The starting design is a nanobody that sits against helices and an adjoining loop of its target, acylphosphatase from Apilactobacillus.

Target sequence: MTNKNIEIIILGRVQGVGFRYSTKKVADRMNLNGFVQNLTDGSVLIHVNGEESIVDEFVSEIKDSPTPYGQVDNMKITNINEIHYKGFIIK

Starting nanobody: QWQLVESGGGLVQAGGSLRLSCTASGFAVSKYFQGWYRQTAGNEREWVAFILKGGVTDYADSVKGRFTISRDNAKNTVYLQMNSLKPEDTAVYYCATRRMTGSNTKHYWGQGTPVTVSS

Backbone model:
């Protein structure tokens, strides 16, 4: 099984709608590591690390917005070097 | 054509329970987000509970511990089990889904099922 380490930048209605909290719930259920953070330009930054198929499932869930009021307009995904996060946190 | 039909609403005494049903046609509930929303006269719809296609659930603070959302994929139906009902839960309850197409999202709503909780 191949590990995947990605950075995700999310544009849309993603701040002030519970997006970070719900993202953490999804990641925790999938036992993924990383973080989610609001950026000052209104976007959301995610780092996520885990088994490739599970990370792909996580991306699929986030793409459809994990909240009732959020909307994902665009996702930019970049491979990154592994960073050893312990669990998944909200920054 | 995607449709959602709610049922199970009615009149119930405070402290009682109801189970709402939302039967879908035109899509499989297992592949999409579903949410329950409610609306009182003169107010915007407010989110109550959701279930993601991957099965993660969450609830509005006002209903946590009392309401449970679940899904029966074989019946293509989403449920809202409402326990310990309060008069403040009186509303029309709507089931909803959404479909992502490219960068656009289309929302689909049921017709609503009224719930009245008497004191």
């Amino acid at each position: 099984m191949t590990n995947k380490n990605i950075e995700i930048i999310i544009l849309g209605r993603v701040q002030g709608v519970g997006f970070r909290y719900s993202t953490k719930k999804v990641a925790d259920r999938m036992n993924l590591n990383g973080f989610v953070q609001n950026l000052t330009d209104g976007s959301v930054l995610i780092h996520v690390n885990g088994e490739e198929s599970i990370v792909d499932e996580f991306v699929s869930e986030i793409k459809d917005s994990p909240t009732p009021y959020g909307q994902v307009d665009n996702m930019k995904i970049t491979n990154i070097n592994e960073i050893h996060y312990k669990g998944f946190i909200i920054k | 054509q995607w449709q959602l039909v709610e049922s199970g609403g009615g009149l119930v005494q405070a402290g009682g329970s109801l189970r709402l049903s939302c039967t879908a046609s035109g899509f499989a509930v297992s592949k999409y987000f579903q949410g329950w929303y409610r609306q009182t006269a003169g107010n915007e719809r407010e989110w109550v509970a959701f279930i993601l296609k991957g099965g993660v659930t969450d609830y509005a603070d006002s209903v946590k511990g009392r309401f449970t959302i679940s899904r029966d994929n074989a019946k293509n139906t989403v449920y809202l089990q409402m326990n310990s009902l309060k008069p403040e839960d009186t509303a029309v309850y709507y089931c909803a889904t959404r479909r992502m197409t490219g960068s656009n999202t289309k929302h689909y709503w049921g017709q609503g099922t009224p719930v009245t909780v008497s004191s």

Numbering runs sequentially along each chain, without an antibody scheme. The binder's F33, Y37, W47 and F50 gather around P68 in the target loop, whose backbone accepts hydrogen bonds from R98 of CDR3. CDR2 lies across the helices, where binder K53 and D58 form salt bridges with target D64 and K25, respectively. All structures and outcomes here are computed, and none was measured in a lab. Each mutant is compared with its parent, the best design so far.

## Mutant 1

What does L52Y+G54S in CDR2 do?

Prediction: A loss, so the parent stays. Binder L52 rests against target E61 and P66, and the G54 backbone hydrogen-bonds to E61. Tyrosine may be too bulky for the leucine's space, but the mutant cannot be placed reliably and neither change is isolated.

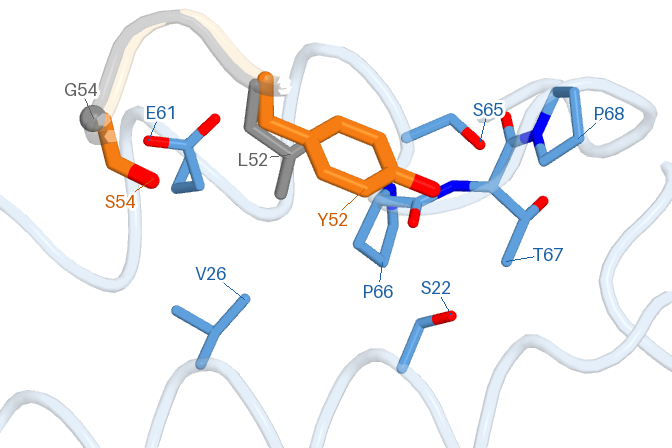
L52Y+G54S laid onto the parent's pose near target V26, E61 and P66, with old side chains gray, new ones orange and target residues blue. Throughout, dashed lines are the polar contacts of just the one model drawn; the text counts only contacts that most of the models share.

## Mutant 2

How does G54V+D58E in CDR2 fare?

Prediction: A large gain, and both changes carry forward. Where glycine offered only backbone, V54 nestles against target V26 and E61 and adds a backbone hydrogen bond to R29. The longer E58 keeps the salt bridge to target K25 and reaches Y21. Extra buried surface probably helps, though this pair alone cannot apportion the credit.

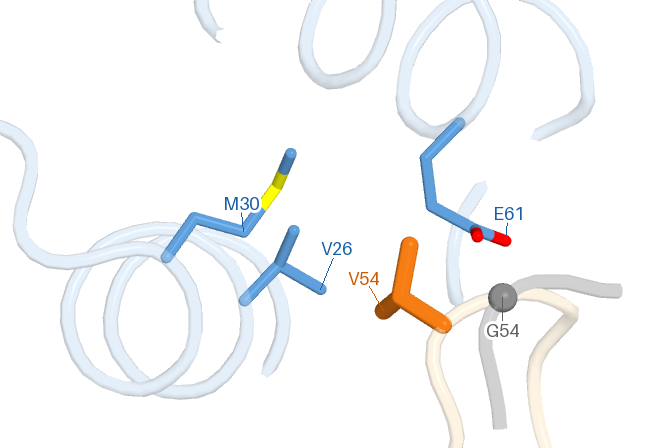
G54V beside target V26, M30 and E61.

## Mutant 3

What follows from F50T+V54A+E58V in CDR2?

Prediction: The mutant comes out far behind, with no dependable pose. In the parent, F50 covers target T67 and P68, V54 meets V26 and E61, and E58 pairs with K25. Shrinking all three side chains plausibly sacrifices packing, and valine cannot form the salt bridge.

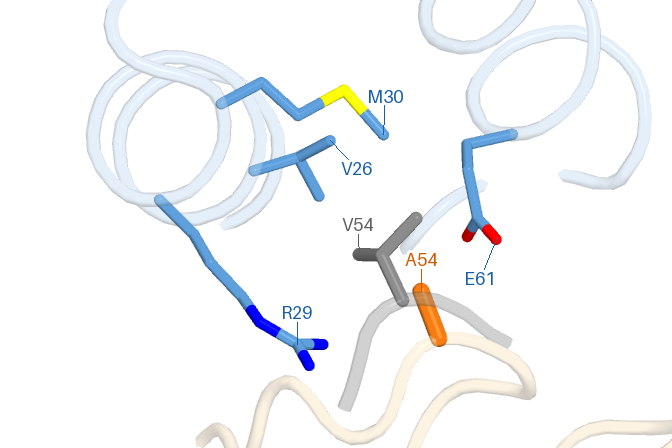
V54A near target V26, R29, M30 and E61.

## Mutant 4

Does G55D+V56Y in CDR2 raise or lower affinity?

Prediction: Predicted affinity is much lower. The parent's G55 backbone bonds to target R29, while V56 fits against K25, V26 and R29. A tyrosine ring may crowd that helix, but the mutant's placement is uncertain and the aspartate could also contribute.

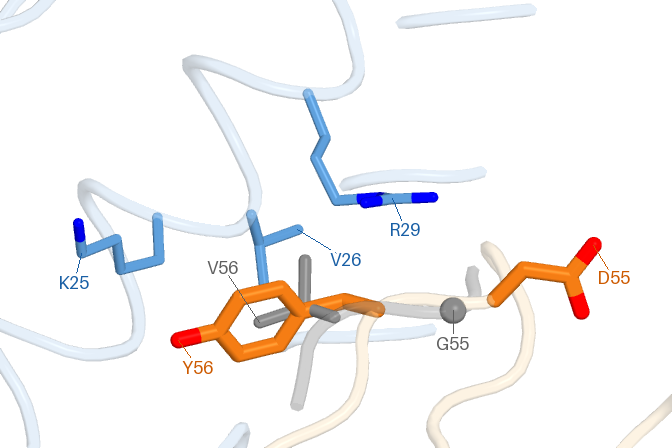
G55D+V56Y alongside target K25, V26 and R29.

## Mutant 5

What is the effect of F50Y+G55P+R98Y, spanning CDR2 and CDR3?

Prediction: The effect is strongly negative, and no trustworthy pose emerges. Binder R98 donates hydrogen bonds to the backbone of target D64, S65 and T67, a network tyrosine is unlikely to reproduce. Proline could also distort CDR2 near target R29, and Y50 brings a hydroxyl to the ring that covered P68.

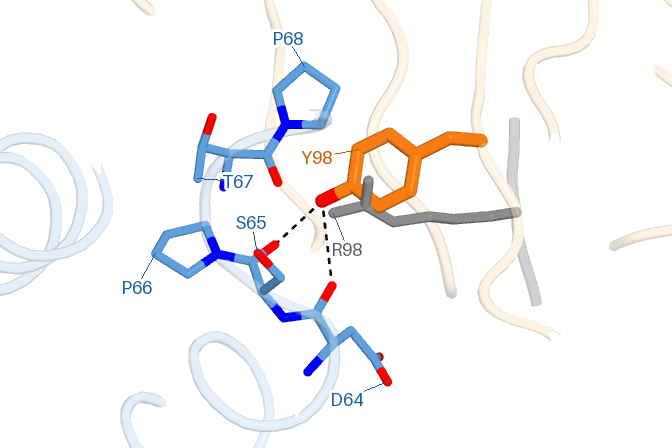
R98Y next to target residues D64 through P68.

## Mutant 6

What happens with M100V alone, in CDR3?

Prediction: It is predicted to boost binding and joins the parent. Methionine and valine both lean on target D64, so the contacts do not explain the gain. A shorter, branched side chain may have less flexibility to lose on binding.

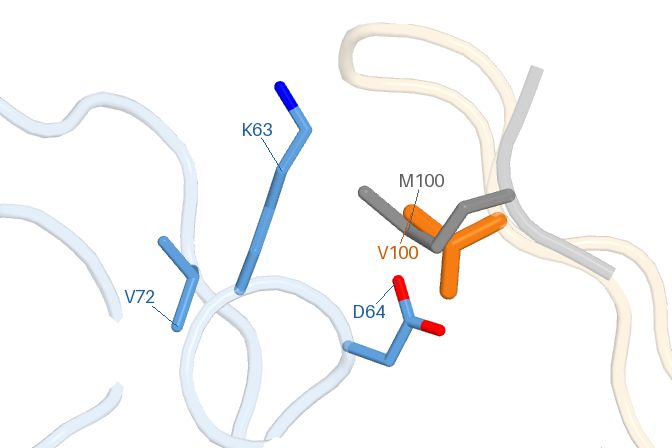
M100V near target K63, D64 and V72.

## Mutant 7

How does F33K+E58W, in CDR1 and CDR2, compare?

Prediction: A large loss. K33 trades the ring's contact with target P68 for hydrogen bonds to the D64 and S65 backbone. W58 reaches target S22 and P66 but gives up the K25 salt bridge. Binder K53 also loses its bridge to D64, and W47 its bond to Y69. The new contacts apparently cannot repay these losses.

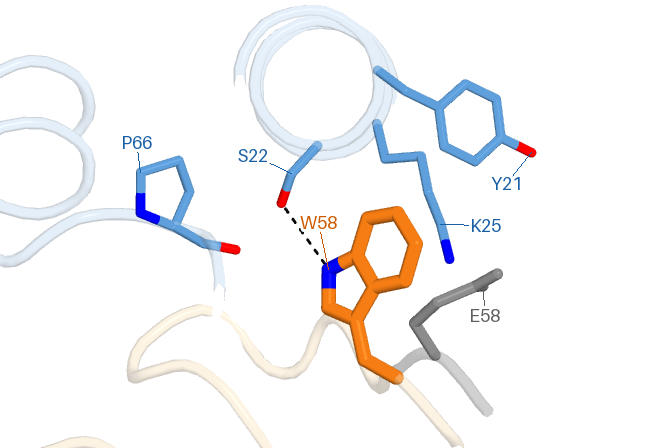
E58W among target Y21, S22, K25 and P66.

## Mutant 8

Where does K53F+V54P+V100D, in CDR2 and CDR3, land?

Prediction: Far behind the parent, without a reliable pose. Phenylalanine cannot replace K53's polar bonds to target S60 and D64. Proline removes a backbone NH beside target E61, and D100 would put a negative charge against D64. Any of these could be responsible.

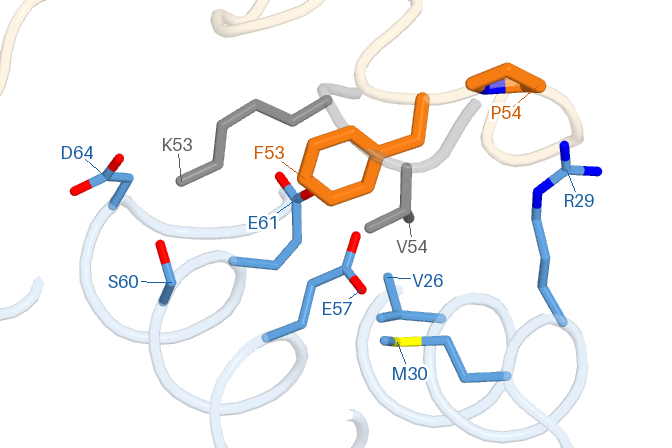
K53F+V54P laid onto the parent's pose near target V26, S60, E61 and D64.

## Mutant 9

What does V56I+S103G, in CDR2 and CDR3, do?

Prediction: It is predicted to diminish binding sharply. I56 meets the same target residues as valine, K25, V26 and R29, and binder position 103 only grazes the target either way. V54 loses contact with target V26, hinting that the extra methyl group nudges CDR2, but the contacts do not account well for so large a drop.

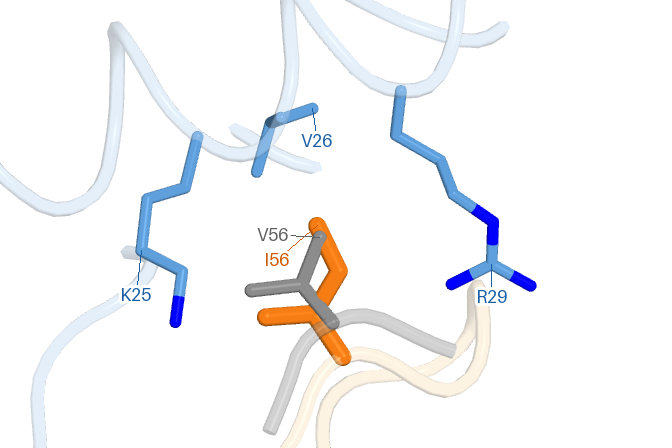
V56I against target K25, V26 and R29.

## Mutant 10

How does K53S+T57W in CDR2 turn out?

Prediction: A large loss, with the pose left unresolved. Serine lacks the reach and charge that link K53 to target S60 and D64. Binder T57 bonds to target K25 through its backbone, so tryptophan adds bulk with no obvious benefit.

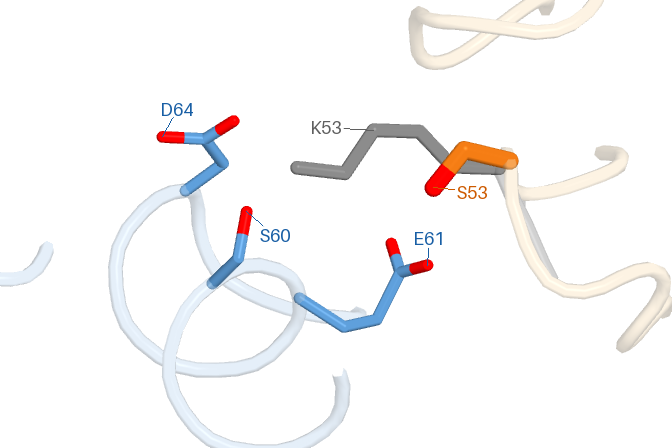
K53S laid onto the parent's pose beside target S60, E61 and D64.

## Mutant 11

Does F50I+V54I in CDR2 help or hurt?

Prediction: The effect is negative. I50 still touches target P68 and adds T67. I54 keeps valine's neighbours on the target, V26, M30, E57 and E61, but loses the backbone bond to E61, while binder V56 slips off V26. Shape seems to matter even among hydrophobic side chains, though either change could be the cause.

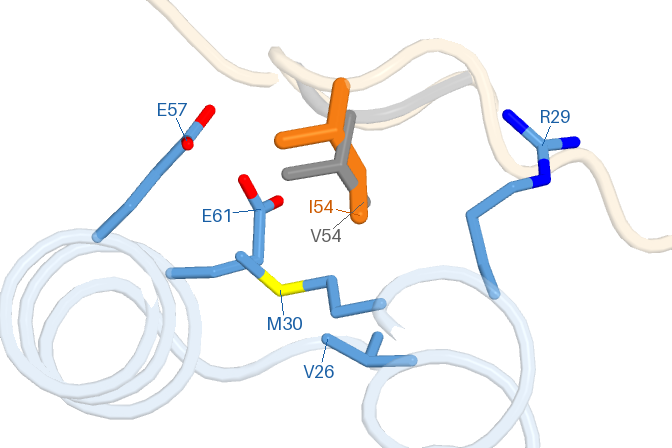
V54I amid target V26, R29, M30, E57 and E61.

## Mutant 12

What comes of K53R, which preserves the charge in CDR2?

Prediction: Predicted affinity is far lower. Arginine keeps the hydrogen bonds to target S60, but its salt bridge goes to E61 in place of D64, and the backbone bond to E61 disappears. Binder V54 also leaves target E57. This single change suggests that the site depends on lysine's geometry as well as its charge.

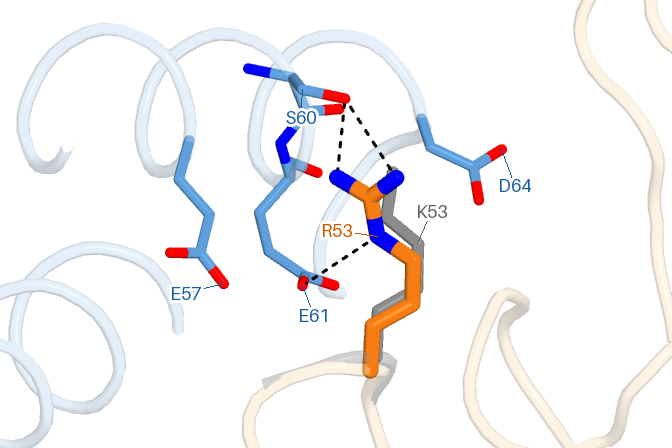
K53R with target E57, S60, E61 and D64.

## Mutant 13

How does G55Y+E58D+S103K, across CDR2 and CDR3, fare?

Prediction: It comes out ahead, and all three changes carry forward. Where serine only brushed the target, K103 lies against D73, plausibly helped by their opposite charges. D58 gives up target Y21 but keeps the K25 salt bridge, and Y55, like the parent's glycine, hardly reaches R29. No change can be credited alone.

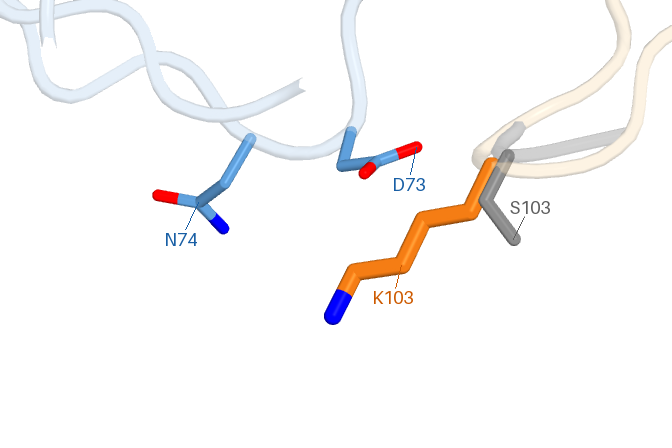
S103K near target D73 and N74.

## Mutant 14

What is the effect of F33M+K103S, in CDR1 and CDR3?

Prediction: A loss. M33 keeps contact with target P68 and adds T67, while S103 falls back to skimming Q71 and D73. Binder V54 loses target M30, and R98 loses its bond to the P68 backbone. The result fits a useful role for K103, the F33 ring or both.

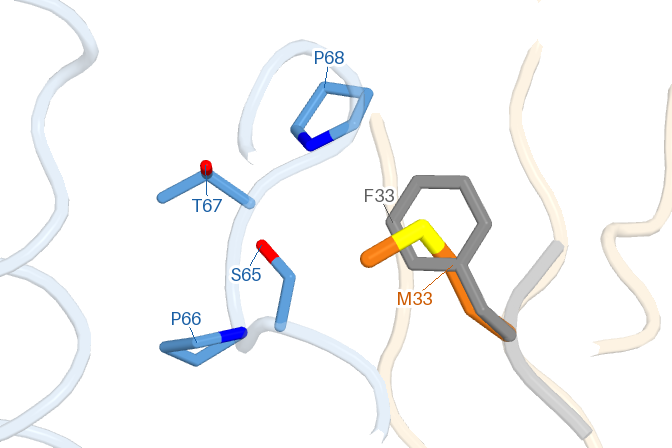
F33M beside target S65, P66, T67 and P68.

## Mutant 15

What does V54A in CDR2 do on its own?

Prediction: It is predicted to diminish binding greatly. Alanine's backbone bonds to target R29 and E61, but its methyl group gives up valine's packing against V26, M30, E57 and E61. With the change isolated, filling this space between helices looks important, and backbone bonds seem a poor substitute.

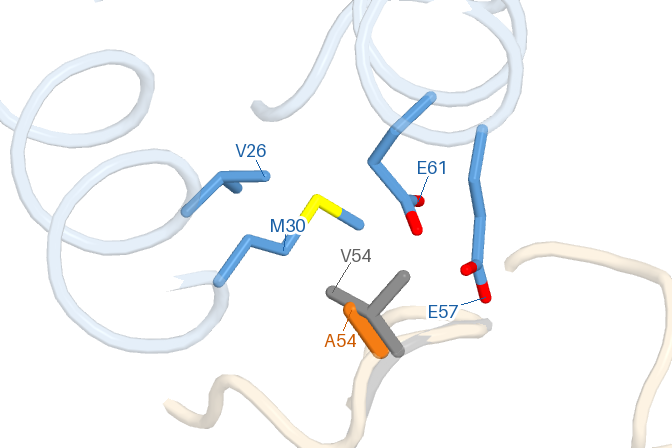
V54A facing target V26, M30, E57 and E61.

## Mutant 16

Where does F33H+L52F+V54I, in CDR1 and CDR2, land?

Prediction: Far behind, and the mutant cannot be positioned with confidence. Histidine is more polar than the ring that covered target P68. The other changes add bulk where L52 met target E61 and P66 and where V54 sat between the helices, so crowding is a reasonable guess.

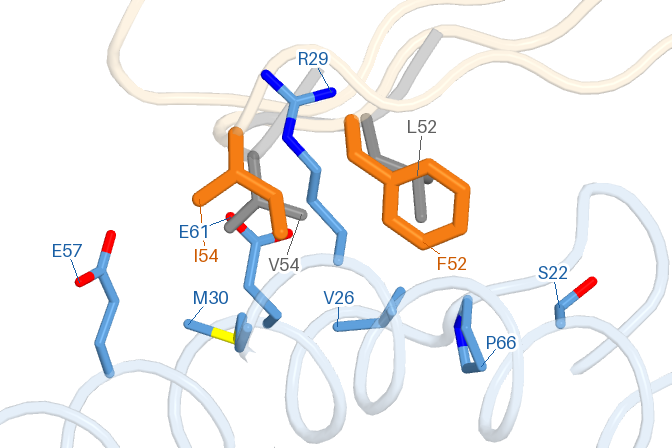
L52F+V54I near target V26, M30, E61 and P66.

## The resulting design

Mutant 13 is the overall best, with a confidently modelled interface, and comes out far ahead of the start in the prediction. It carries G54V+G55Y+M100V+S103K, with position 58 back at aspartate.

Final nanobody: QWQLVESGGGLVQAGGSLRLSCTASGFAVSKYFQGWYRQTAGNEREWVAFILKVYVTDYADSVKGRFTISRDNAKNTVYLQMNSLKPEDTAVYYCATRRVTGKNTKHYWGQGTPVTVSS

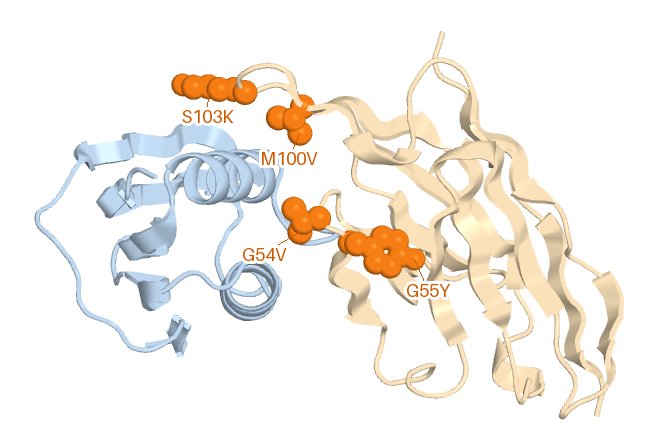
The final complex, with the target pale blue, the binder pale orange and side chains that differ from the start as orange spheres.

## What this target wants

Along the target helices, the predictions favor closely sized aliphatic side chains in CDR2. The clearest case is V54, against target V26, M30, E57 and E61, with L52 and V56 nearby. They also favor lysine at binder position 53 for target S60 and D64, and either acidic residue at 58 for K25.

At the target loop, the favored arrangement keeps the binder's aromatic F33, W47 and F50 around P68, with R98 bonded to the backbone. In CDR3, valine is preferred to methionine at 100, and lysine at 103 may help beside target D73. Binder position 55 tolerates tyrosine.

The predictions argue most directly against shrinking V54 or replacing K53, even with arginine. On the less certain evidence of combined changes, they also discourage enlarging binder positions 52, 54 or 56, removing the acid at 58, and replacing F33, F50 or R98.